Substitutions in a minibinder against a bacterial DUF1858 domain-containing protein

The target, a bacterial DUF1858 domain-containing protein: MAFTLDTTLGELLNDPQAKAVLEKQLPGIADNPMVAMVKGMSLNMILSMPQAAQLGITKEKVNAILAEVNKQVKR

The starting design, a 76-residue minibinder: SLTVREAKRIIAILERKMQALADKMIEVVKKKNSYSGEELQRRIDALFYLYDPYAQAWQKVVKELKKALAAGAKDD

Predicted structure:
Amino acid sequence: MAFTLDTTLGELLNDPQAKAVLEKQLPGIADNPMVAMVKGMSLNMILSMPQAAQLGITKEKVNAILAEVNKQVKR
Amino acid sequence: SLTVREAKRIIAILERKMQALADKMIEVVKKKNSYSGEELQRRIDALFYLYDPYAQAWQKVVKELKKALAAGAKDD
């Protein structure tokens, strides 16, 4: 099953391979208090928040994460 | 010091408040087009501000519960 922009942050964090990619691309994301609060949001919803860029969460990074995770999961 | 029963009750209360704030955050972001960018930012910041003290309290009480259970659980 492919991960998309409609995938929630929590779904990525529950997948060990996706979590590792997230931590590589967004260092410190697991330690960010906002992560716990927004786990139920899709990546699209998170990207629509003005605070996303301040947290280092950009469309470019999210697309890179999805591309890498989907390549690993298909294996 | 807290008993196991007291700690579990406090944790449940905190988790309900934290979940309510998380649900409100989802609603605010879903309605983003109802706000200017500055108003959206203020609403999100306010919800995070309210959430953080509950999350800190939750962490402290979870630590106390783990300590109590390690010392020989006393659920009543």

The site was rich in methionine, whose flexible, greasy side chain can mould itself to a partner. The binder's first helix lay against target M37, G40, M41, M45, S48 and M49, and its second against M34, M37, M49, P50 and Q51. All structures and binding effects here came from prediction, not measurement. Each mutant was made from, and compared with, the working design, meaning the best so far.

We began with R43K, at a second-helix arginine that had no lasting contact with the target. The predicted interaction kept about the same strength. The lysine made no lasting contact either, and the starting design stayed.

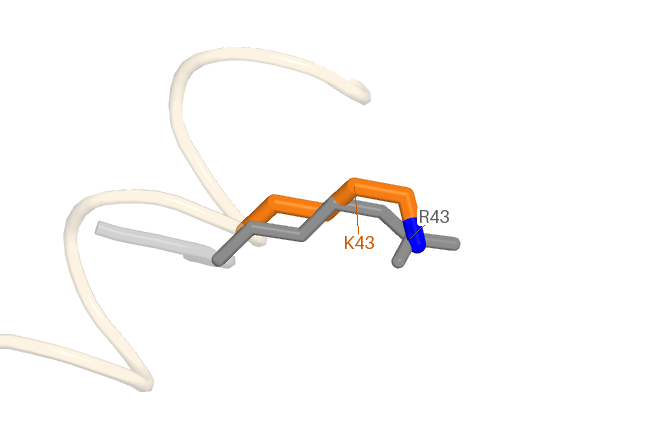
R43K, with no target residue near enough to draw; close-ups show old side chains in gray, new ones in orange and target residues in blue. In every panel, a dashed line is a polar contact in that particular model; the description keeps to bonds found in a majority of the models.

In N33D+Y51F+Q56N, only the tyrosine had been resting on the target, at M37. This mutant was predicted to engage about as tightly as the working design and was not kept. F51 met target M34, A36 and M37, N56 grazed target P33, and D33 stayed clear. The tyrosine's hydroxyl seemed dispensable.

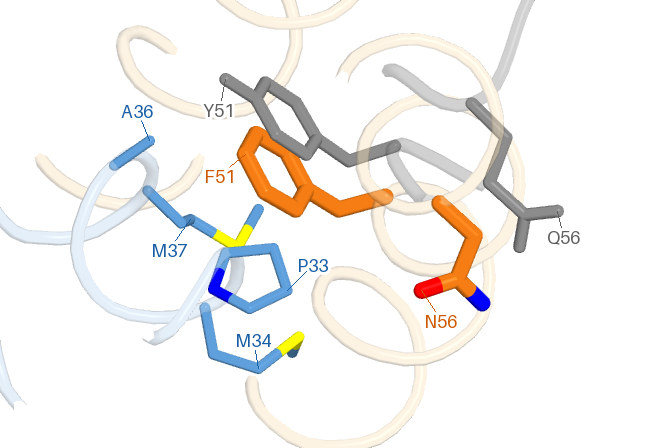
Y51F+Q56N beside target P33, M34, A36 and M37.

Y51I replaced that same ring over target M37 with a branched aliphatic side chain. Per the model, it probably impaired recognition. No reliable binding arrangement emerged, but the comparison with phenylalanine suggested that this position needed a ring's reach and flat face.

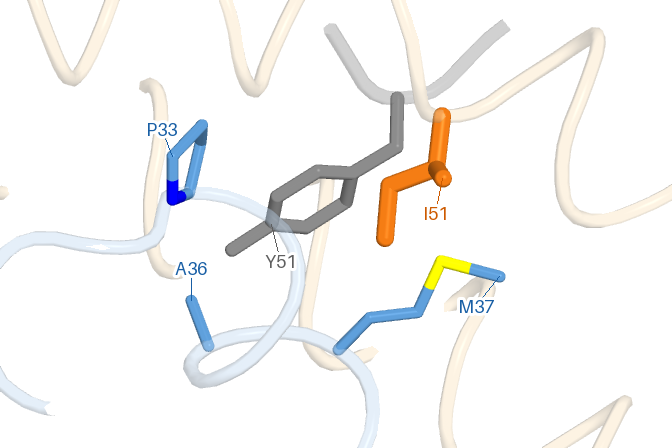
Y51I beside target P33, A36 and M37.

L40Y+I44W enlarged two second-helix residues, the leucine on target P50 and the isoleucine on target M49 and Q51. The binder was expected to bind less tightly. Its placement became uncertain, perhaps because one or both rings crowded this stretch of the target.

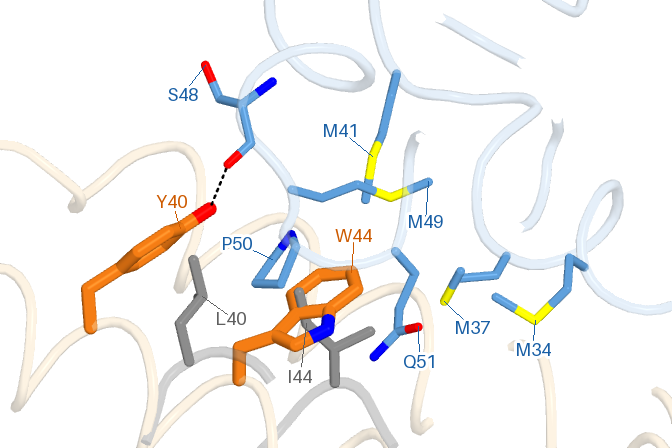
L40Y+I44W among target residues including M49, P50 and Q51.

In L21R+K32S+F48W, the leucine had brushed target M37, the lysine had leaned on target S48, and the phenylalanine had covered target M34. Set against the working design, this was a far weaker binder in the prediction. Without a trustworthy complex, I could not divide the blame among the substitutions.

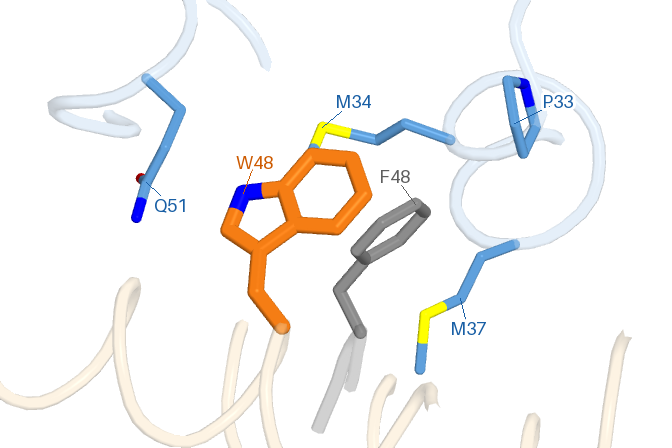
F48W, laid onto the earlier design's pose, with target P33, M34, M37 and Q51.

A22Q+D45I+D52M changed an alanine against target M37, an aspartate hydrogen-bonded to target Q51, and an aspartate skimming target P33. Computed affinity fell steeply, and the binder found no convincing position. Crowding at binder position 22 or the forfeited hydrogen bond might have contributed, though neither was tested alone.

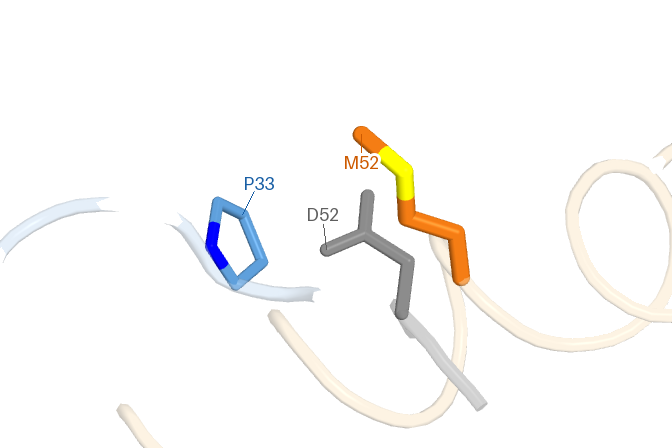
D52M, laid onto the earlier design's pose, with target P33.

L40K+Q41F replaced two residues that lay on target P50, the glutamine also making a backbone hydrogen bond with target Q51. The modelled interaction lost strength, and its geometry was doubtful. A charge or a rigid ring may have fitted poorly beside the proline.

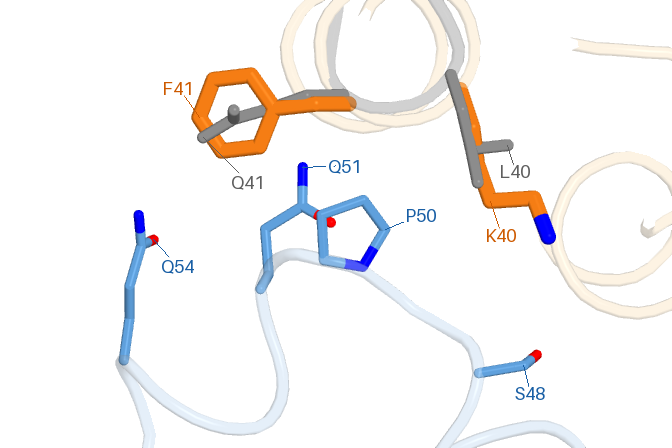
L40K+Q41F, laid onto the earlier design's pose, with target S48, P50, Q51 and Q54.

I44E put an acid where isoleucine had met target M49 and Q51. The binder bearing it was predicted to engage far less tightly. There were no dependable contacts to inspect, but pulling a charge out of water to sit against methionine would probably be costly.

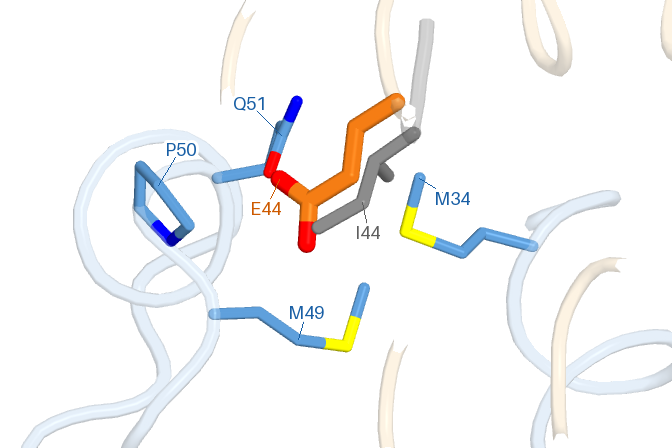
I44E, laid onto the earlier design's pose, with target M34, M49, P50 and Q51.

L21G+F48M removed the leucine at the fringe of target M37 and the ring on target M34. According to the model, recognition was probably much impaired, and the binder could not be placed with confidence. Glycine may have loosened the first helix, or methionine may have been a poor stand-in for the ring.

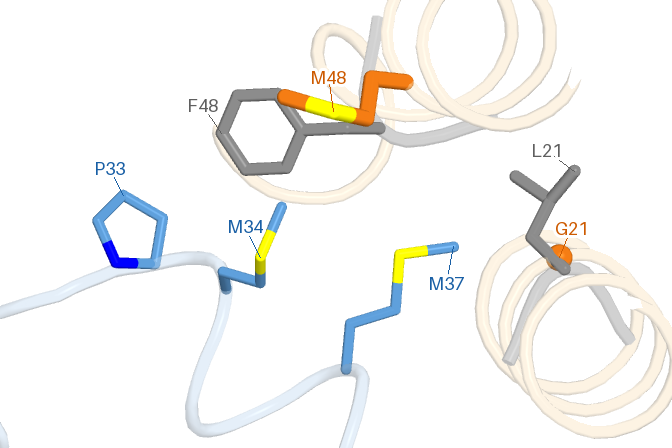
L21G+F48M, laid onto the earlier design's pose, with target P33, M34 and M37.

K32Y changed only the first-helix lysine that leaned on target S48. With it, the binder was expected to bind far less tightly. No clear arrangement emerged, and that modest original contact did not explain so large a loss.

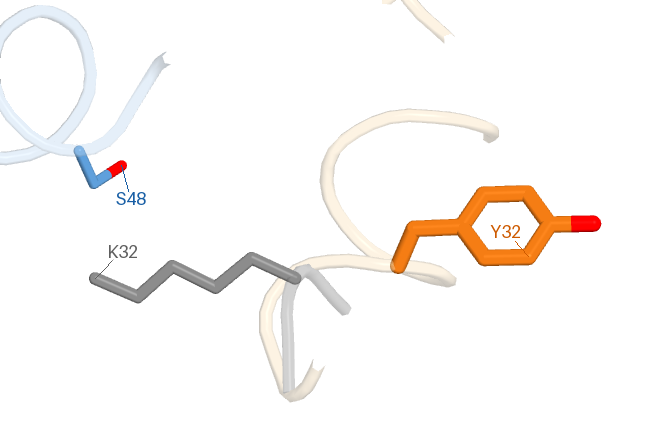
K32Y, laid onto the earlier design's pose, with target S48.

M25Y+L40Q altered the methionine lying against target M37 and M41, along with the leucine on target P50. This mutant was modelled as a far weaker binder, so the starting sequence remained the working design. The complex was too uncertain to read; either a stiff ring among methionines or an amide against proline could have hurt.

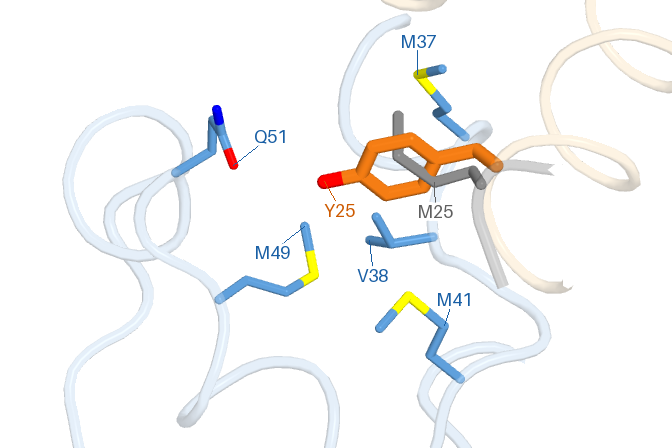
M25Y among target M37, V38, M41, M49 and Q51.

I26N put a small polar side chain where a first-helix isoleucine had pressed on target loop residues G40 and M41. Predicted affinity rose sharply, and this became the working design. N26 only brushed target A36 and G40, and the binder shifted: its A22 gained target A36, and its W58 reached target P33. Meanwhile binder V29 left target M49, binder K32 left target S48, and binder Q41 lost its backbone hydrogen bond to target Q51. My inference was that less bulk against the loop let the binder settle toward P33.

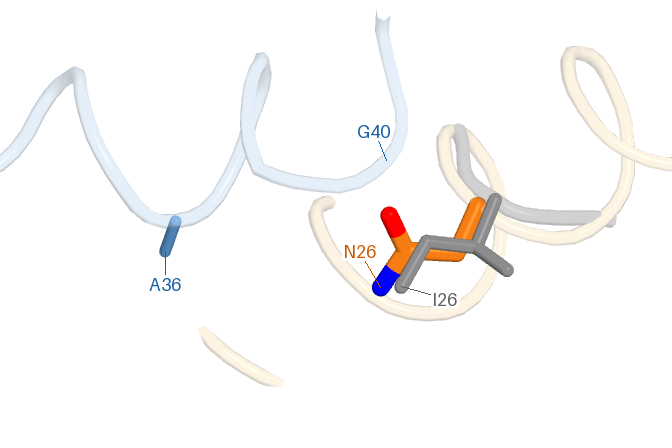
I26N, with the old binder laid onto the new pose, beside target A36 and G40.

On that background came Q56N, at a second-helix glutamine with no persistent target contact. The predicted interaction was about as strong as before. The asparagine also stayed off the target and was not retained.

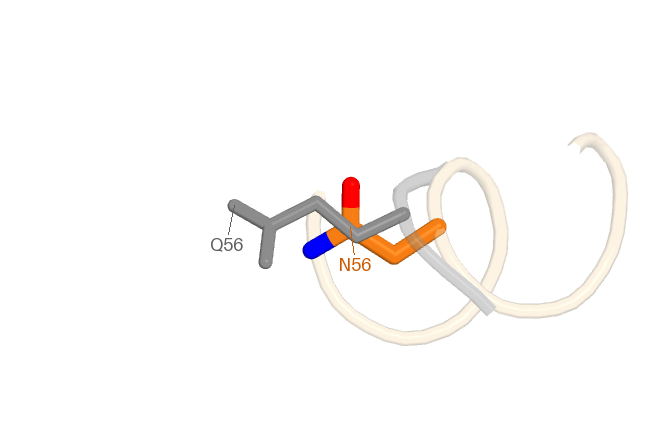
Q56N, with no target residue near enough to draw.

N26Y exchanged the asparagine's light touch on target A36 and G40 for a large ring. This binder was predicted to engage less tightly, so N26 stayed. The tyrosine lay on target G40, M41 and M45. Binder V29, K32 and Q41 picked up target M49, S48 and P50 respectively, while binder A22 lost target A36. Bulk here apparently drew the binder back toward its earlier arrangement, and the added contacts did not compensate.

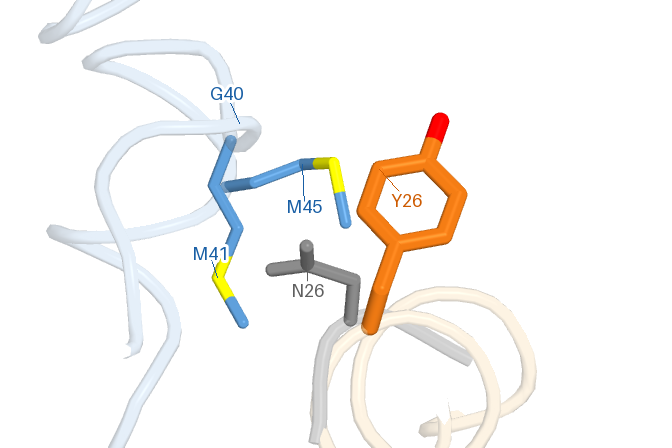
N26Y, with the old binder laid onto the new pose, beside target G40, M41 and M45.

Next came Y51F+A55N+A68K. By now the tyrosine lay on target P33, M34 and M37 and hydrogen-bonded to the P33 backbone; binder A55 also touched P33, while A68 had no steady partner. Per the model, the trio probably enhanced recognition, and all three were carried forward. F51 kept the ring's packing without the hydrogen bond, N55 grazed target P33 and M34, and K68 stayed clear. Binder M18 gained contact with P33 as binder Q59 lost it. A purely nonpolar ring may have suited this patch, but Y51F had earlier been part of a neutral mutant, and no substitution could take sole credit.

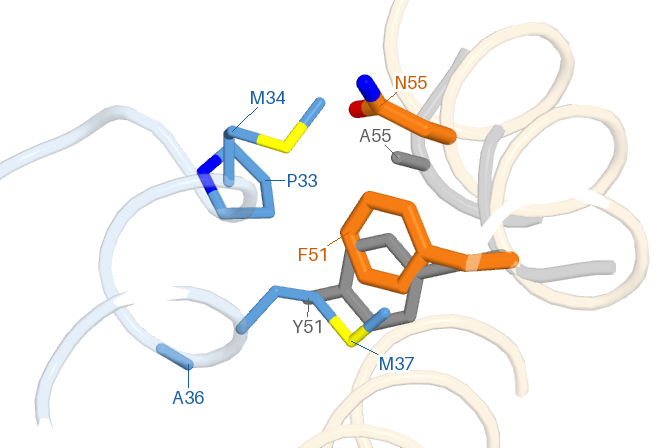
Y51F+A55N beside target P33, M34, A36 and M37.

V29I+F48W enlarged the valine on target M41 and the phenylalanine on target M34, M37, M49 and Q51. With both, the binder was expected to bind more tightly, and both were kept. Each held its old partners, while I29 added target M45 and W48 added target V38. Together they probably filled the hydrophobic surface more fully. F48W had also appeared in a far weaker predicted binder, so its companions or the shifted pose presumably mattered.

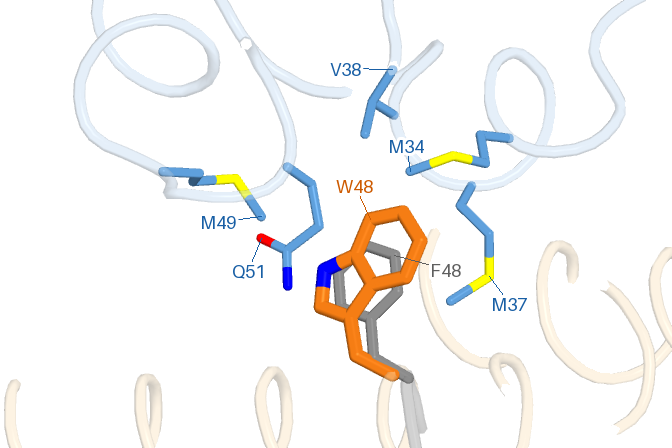
F48W among target M34, M37, V38, M49 and Q51.

The best design overall carried I26N+V29I+F48W+Y51F+A55N+A68K. It was predicted to bind far better than the start, with a confidently modelled interface.

Its sequence: SLTVREAKRIIAILERKMQALADKMNEVIKKKNSYSGEELQRRIDALWYLFDPYNQAWQKVVKELKKKLAAGAKDD

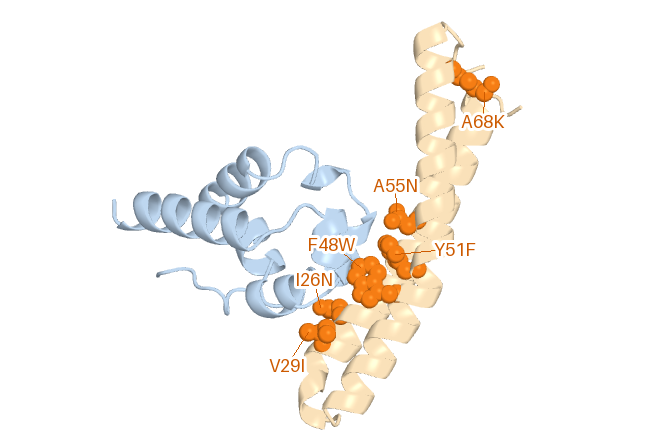
The final complex, with the target in pale blue, the binder in pale orange and side chains that differ from the start as orange spheres.

So what did this target want? The predictions favored nonpolar cover for its methionines and P33. On the binder's first helix, that meant M18 on target P33, a small A22 on A36 and M37, a flexible M25 on M37 and M41, and an aliphatic I29 on M41 and M45. On the second helix it meant aromatics: W48 across target M34, M37, V38, M49 and Q51, F51 over P33, M34 and M37, and W58 on P33.

The clearest single predicted gain came from a small, polar asparagine at binder position 26, facing target G40. The predictions disfavored bulky hydrophobic residues there and, in the starting design, isoleucine at binder position 51, an acid at 44 and tyrosine at 32.